# Editing a minibinder against a DUF2750 protein

An exposed strand poses a mixed chemical problem: its backbone offers hydrogen bonds, its nonpolar side chains need cover, and the charges around it need suitable partners. This site on a DUF2750 domain-containing protein from Rhodanobacteraceae presented all three demands. Every structure and binding outcome described here was computed, and none was measured.

Target sequence: MKEIEAVSKLSREARVEHFIKRVVGHEELWGIQRDGWVLAGNGSGLEVFQVWPHEEYARLCCVGEWEDCEPAAISMDDFMNTFVPDFDEKRIVVGVFYTPTDNGVLMPPYELAQQLQAHEDEWY

Starting minibinder: SLLFVEVYRDENGRYVAKTTLNGVPVELSASTIEELVEKIREAAREHGIELPEDFSSAFFQADNLKPGEEQTFVIRA

Co-folded model of the target and the binder:
């Protein structure tokens, strides 16, 4: 609980680094669902698939209009092999590690995949 | 490495980019995303950083920002 609060207060850059390390280490990441996967729209046509390194961070963002959403895990393999190609085809960007009080970082889906792969290669 | 760039659209409709180049904070402004991208490339070059030719693709629909809004993007440097 203190860790969740402390990590949520990190800079966007530090949160992206935290995300990459935790996802590679646990081989899973989290999105939110409400009768299917949720995409955040901004009213101007941009669709963002938001991702978190852990269930509790995603749940912190399930407030307001999102209060009926539930965190759901995505394996790193499914993300890399299924979600990323689908997002690229549909022009969906990935939004990394939003918090209740701060925006996340937008990335093309293949850019996030490359960052995850590069970190994994450093371990092995 | 990743270069993190915060883009803010001010109340006059201009785009303001904030980033750090080799530890030095840099703030740039422009009337269009195209102009902003060129200013970012020039500033990076002045700090010895050559950005990919297609780095502008990292700014997905940044021209859709409303005044007062901001987003953070990444560039592979």
């Amino acid at each position: 609980m203190k860790e969740i609060e402390a990590v949520s207060k990190l800079s966007r850059e530090a949160r992206v680094e935290h995300f990459i390390k935790r996802v590679v280490g646990h081989e899973e990441l989290w999105g939110i669902q409400r009768d299917g996967w949720v995409l955040a729209g901004n009213g101007s046509g941009l669709e963002v698939f938001q991702v978190w390194p852990h269930e509790e961070y995603a749940r912190l963002c399930c407030v307001g209009e999102w209060e009926d959403c539930e965190p759901a895990a995505i394996s790193m393999d499914d993300f890399m092999n299924t979600f990323v190609p689908d997002f690229d085809e549909k022009r969906i960007v990935v939004g990394v590690f939003y918090t209740p009080t701060d925006n996340g970082v937008l990335m093309p889906p293949y850019e996030l995949a490359q960052q995850l792969q590069a970190h994994e290669d450093e371990w092995y | 490495s990743l270069l993190f760039v915060e883009v803010y659209r001010d109340e006059n409709g201009r785009y303001v980019a904030k980033t750090t180049l080799n530890g030095v904070p840099v703030e740039l402004s422009a009337s269009t995303i195209e102009e902003l991208v060129e200013k970012i490339r020039e500033a990076a070059r002045e700090h010895g950083i050559e950005l990919p030719e297609d780095f502008s693709s990292a700014f997905f629909q940044a021209d859709n920002l409303k005044p007062g809004e901001e987003q953070t993007f990444v560039i592979r440097a």

In the starting model, the fourth strand of the 77-residue binder ran along target V105, L106 and M107, with salt bridges to target R12 and E111 at either end. The binder's first strand and a loop supplied further contacts. Each mutant was compared with the reference, meaning the best design up to that point.

## R76E

R76E was predicted to be severely damaging. Binder R76, on the fourth strand, had formed a salt bridge with target E111 and a hydrogen bond to target Q114. The mutant could not be placed reliably, plausibly because glutamate turned attraction into repulsion.

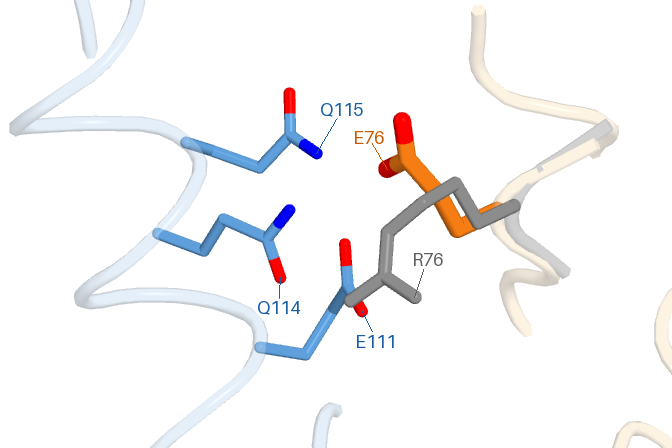
R76E, with the mutant laid onto the earlier pose, shows the old side chain in gray, the new one in orange and target E111, Q114 and Q115 in blue. These views use one predicted model apiece and draw its polar contacts as dashes; the description keeps to bonds found in a majority of the models.

## L2F

With L2F, the design was expected to be a much weaker binder. Binder L2, on the first strand, had rested against target Q115, and no dependable binding mode emerged after the edit. Phenylalanine is also nonpolar, so its larger, rigid ring may have been the difficulty.

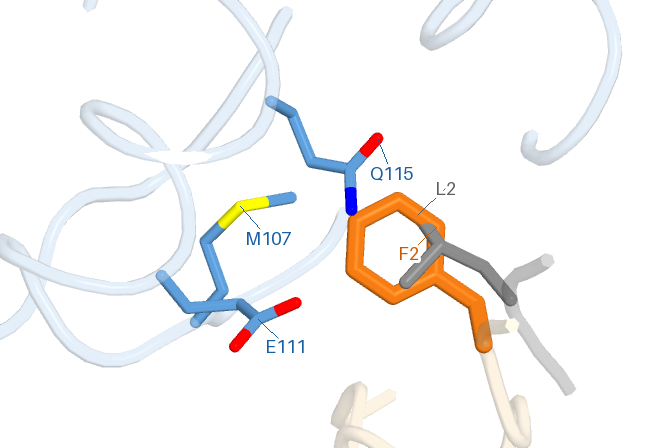
L2F is shown beside target M107, E111 and Q115.

## Q61Y/N64A

The modelled interface improved with Q61Y/N64A, which became the reference. In the binder's loop, Q61 had touched target L46, whereas Y61 reached target V93 too, as might suit a ring near nonpolar side chains. Binder N64 had hydrogen-bonded to the backbone of target S44; A64 instead lay against target L46 and bonded through its own backbone to target N42.

Binder K66 and E69 also gained hydrogen bonds to target N42, suggesting that the loop had settled differently. Neither edit could be credited alone.

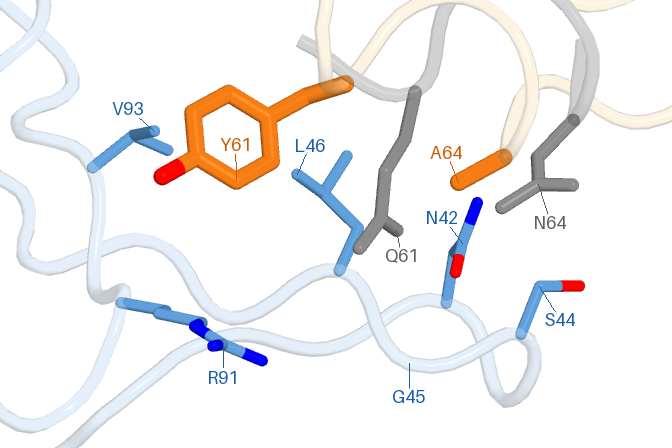
Q61Y/N64A appears among target N42, S44, G45, L46, R91 and V93.

## L2S/A64N

L2S/A64N was expected to hurt. Binder S2 traded leucine's packing for hydrogen bonds to target E111 and Q115. The restored binder N64 only grazed target N42, and the hydrogen bonds to that residue from binder positions 64, 66 and 69 disappeared. Binder Y61 shifted from target V93 to V48 and L106. The new contacts apparently did not repay the losses, though each edit's share was unclear.

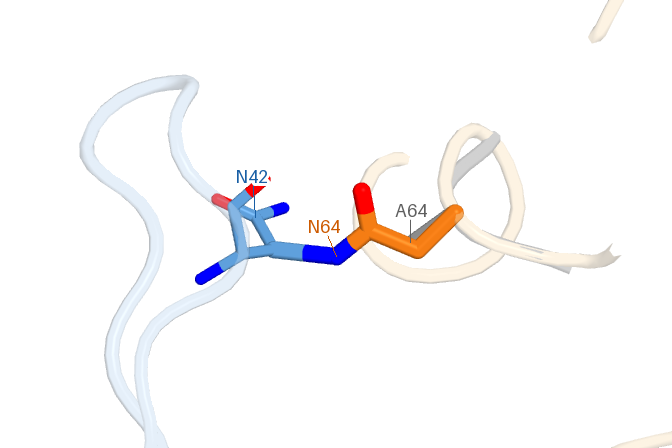
A64N is drawn with target N42, the old binder laid onto the new pose.

## R76K

R76K made the modelled interface deteriorate. Lysine kept the positive charge but only brushed target E111 and Q114, where arginine had made a salt bridge and a hydrogen bond. Binder A64 and K66 also lost their bonds to target N42. Charge alone seemed insufficient, perhaps because arginine reaches farther and donates hydrogen bonds in several directions.

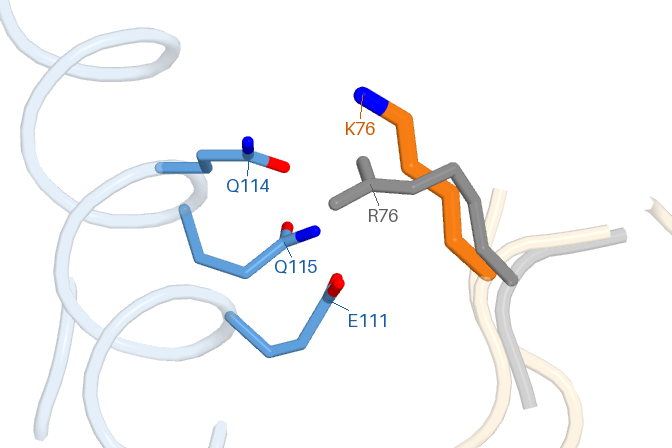
R76K is shown near target E111, Q114 and Q115.

## F4V/Y61T

The F4V/Y61T mutant was expected to bind far more weakly. Binder F4, on the first strand, had covered target E13, V16 and V105, while binder Y61 had met target L46 and V93. With both rings replaced by short, branched side chains, the binder's position became uncertain. Lost packing was a likely cause, at either position or both.

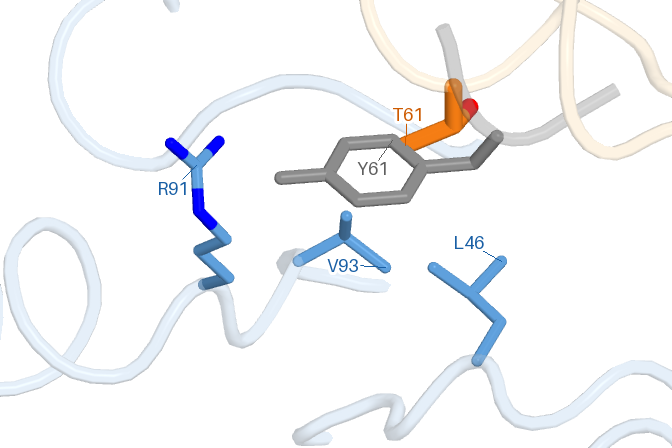
Y61T appears with target L46, R91 and V93.

## L2R/E70D

L2R/E70D was predicted to be damaging. Binder R2 stayed against target Q115, adding a hydrogen bond to it and a salt bridge with target E17. On the fourth strand, the shorter D70 kept the salt bridge with target R12 and the backbone bond to target N103, but lost the side-chain bond to the latter. Binder K66 and E69 also lost their bonds to target N42. An extra salt bridge thus did not guarantee a better design.

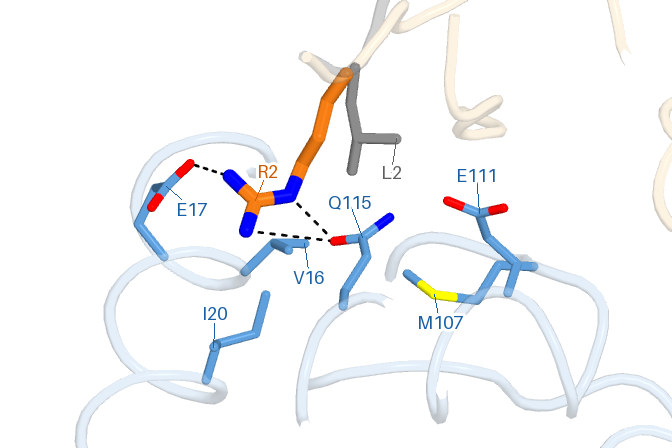
L2R is drawn among target V16, E17, I20, M107, E111 and Q115.

## L2Y

L2Y was expected to hurt badly. Leucine had been in contact with target Q115, but the tyrosine mutant yielded no convincing complex. Together with L2F, this suggested that binder position 2 accommodated aromatic rings poorly, with or without a hydroxyl.

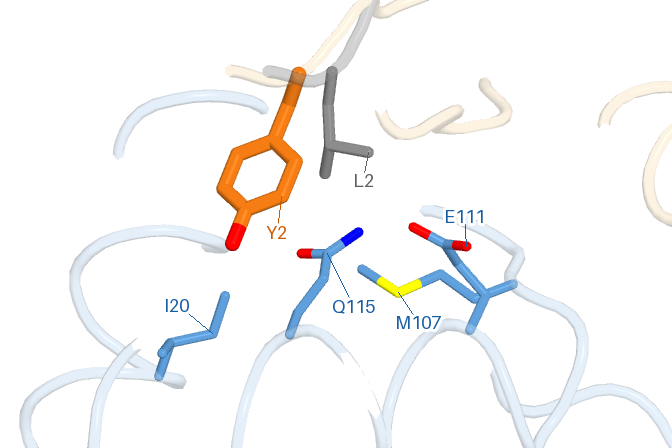
L2Y is shown with target I20, M107, E111 and Q115.

## I75M

I75M was predicted to be highly advantageous and was carried forward. Binder I75, on the fourth strand, had made no lasting target contact, whereas M75 lay against target P108 and E111. Methionine's longer, unbranched chain probably reached a surface that isoleucine could not. Binder A58, A64 and V74 also gained contacts with target P108, G45 and V105, respectively, although binder Y61 left target L46.

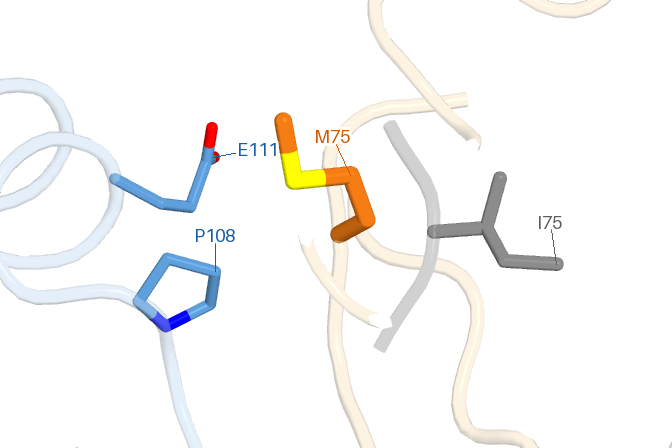
I75M appears beside target P108 and E111.

## F4A/E69G

The modelled interface deteriorated sharply with F4A/E69G. The edits removed the binder's ring over target E13, V16 and V105 and a side chain bonded to target N42, leaving no trustworthy placement. Glycine may also have loosened the fourth strand. As before, the effect of shrinking F4 could not be separated from its companion edit.

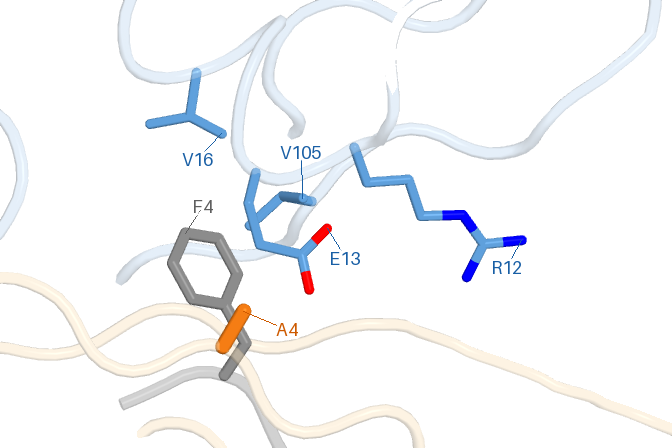
F4A is drawn with target R12, E13, V16 and V105.

## E11A

E11A was predicted to be tolerated, with essentially no change, and the reference stayed as it was. Neither glutamate nor alanine at this binder loop position engaged the target consistently, which fitted the neutral result.

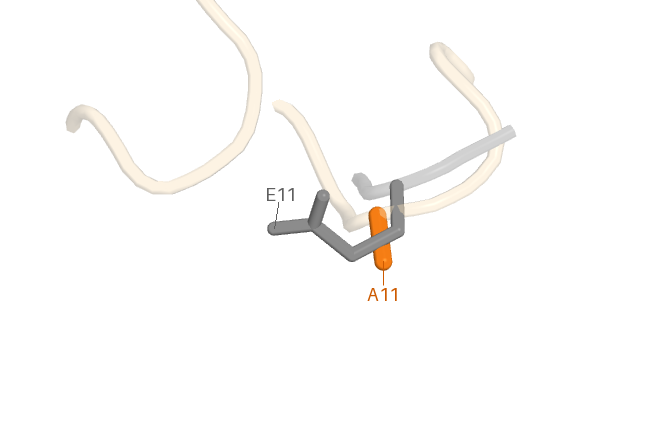
E11A is shown with no target residue close enough to draw.

## S57L

S57L was expected to give a much weaker binder. S57, in the binder's second helix, had lacked a stable target contact. The mutant adopted a different pose, in which the L57 backbone hydrogen-bonded to target E111. Added bulk may have disturbed the earlier arrangement, but the local contacts did not explain the loss.

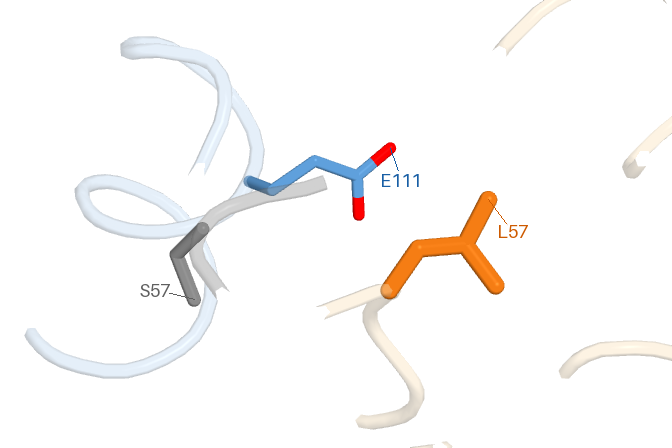
S57L appears with target E111, the old binder laid onto the new pose.

## Q71L/F73Y

The predictions marked Q71L/F73Y as very damaging. Binder Q71 and F73 had both leaned on target L106 from the fourth strand, and the mutant could not be docked with any certainty. One edit removed a polar amide and the other added a hydroxyl to a nonpolar ring, so either might have mismatched its surroundings.

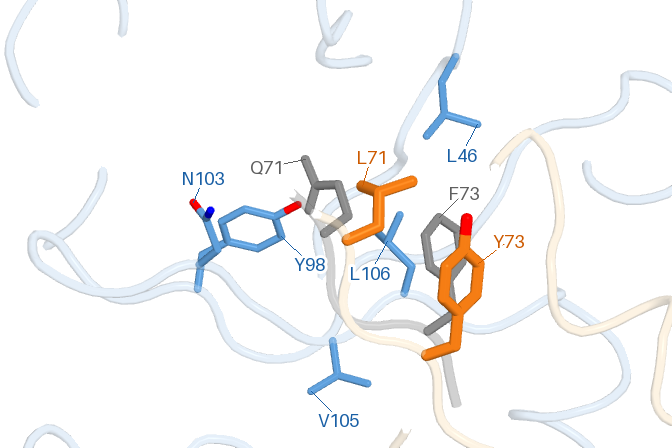
Q71L/F73Y is shown among target L46, Y98, N103, V105 and L106.

## T72L

T72L was expected to hurt greatly. In the middle of the fourth strand, binder T72 had hydrogen-bonded to target R12, touched target V105 and paired backbones with target L106. No reliable arrangement was found with leucine, which lacks both threonine's hydroxyl and its strand-favoring branch near the backbone. Either feature may have mattered.

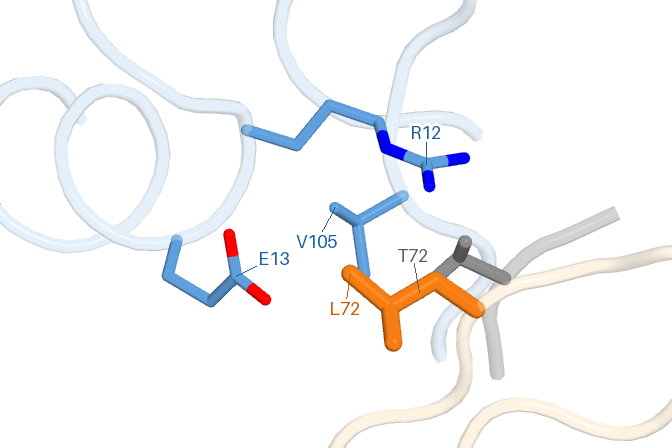
T72L is drawn beside target R12, E13 and V105.

## Q71D

With Q71D, the modelled interface deteriorated markedly. Aspartate still touched target L106, as glutamine had, but binder A64 lost contact with target G45, and binder K66 lost its packing against target N42 and S44. Binder Y61 regained target L46. Placing a charge beside a leucine, partly away from water, may have been costly.

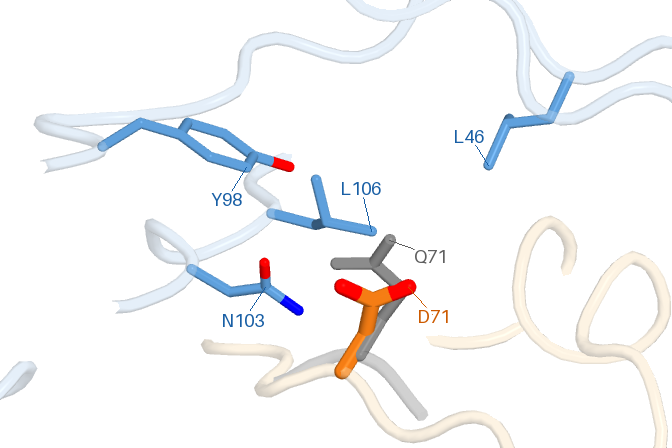
Q71D appears with target L46, Y98, N103 and L106.

## A64S/R76L

A far weaker binder was expected from A64S/R76L. Binder S64 hydrogen-bonded to target N42 but gave up alanine's fit against target G45 and L46. Binder L76 kept only the backbone bond to target E111, losing the salt bridge and the contacts with target Q114. This agreed with the earlier replacements of R76, although serine may have contributed.

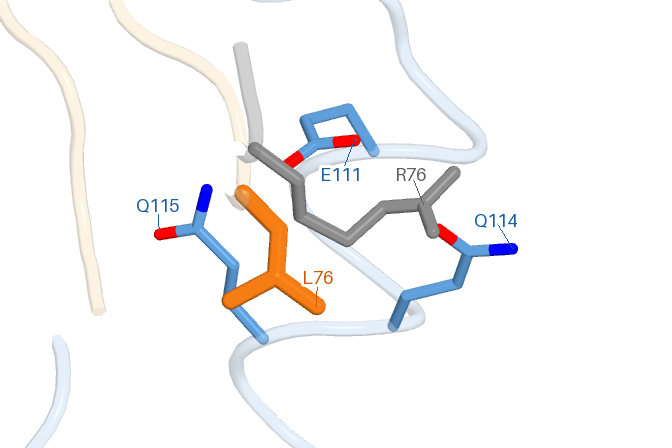
R76L is shown beside target E111, Q114 and Q115.

## V74S

V74S was expected to give a stronger binder and became the reference. On the fourth strand, serine kept valine's backbone pairing with target L106 and its contact with target M107, but no longer touched target V105. Binder A58 and K66 also lost packing against target P108 and N42, respectively. The contacts therefore did not explain the gain; a smaller side chain may have let the strands sit more comfortably.

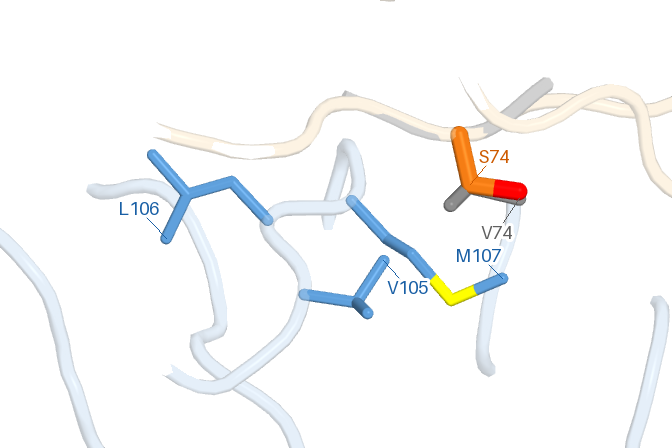
V74S is drawn with target V105, L106 and M107.

## Q61Y/N64A/V74S/I75M

The best design overall carried Q61Y/N64A/V74S/I75M. It was expected to be a much stronger binder than the starting design, and its interface was modelled with confidence.

Final sequence: SLLFVEVYRDENGRYVAKTTLNGVPVELSASTIEELVEKIREAAREHGIELPEDFSSAFFYADALKPGEEQTFSMRA

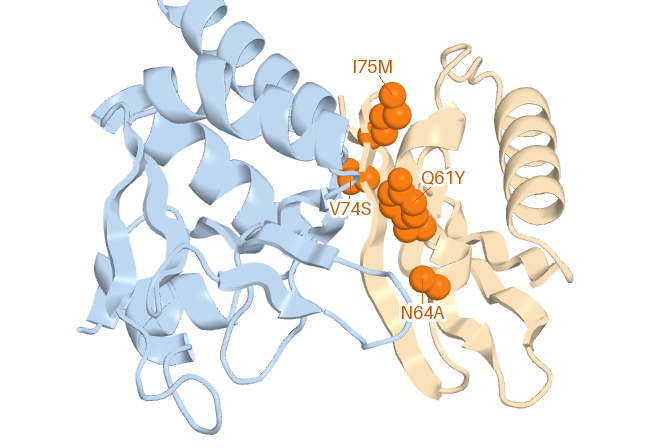
The whole final complex shows the target in pale blue, the binder in pale orange and the side chains that differ from the start as orange spheres.

## What this target wants from a binder

The predictions favored a binder strand paired with the backbone of target L106 and held by polar side chains: binder E70 and T72 toward target R12, and binder R76 toward target E111. Along that strand, they favored keeping Q71 and F73 against target L106, with Q71 also bonding to target Y98 in the final model. Small serine was preferred at position 74 and flexible methionine at 75.

Beside the strand, the favored binder kept leucine at position 2 and phenylalanine at 4, over target V16 and V105. Its loop combined tyrosine at 61 with alanine at 64, amid hydrogen bonds to target N42. The evidence for positions 4, 61, 64, 70 and 73 came only from paired edits and was less certain.

In the binder, the predictions argued against aromatic rings at position 2, leucine at 57 or 72, aspartate at 71, and replacing arginine at 76, even with lysine.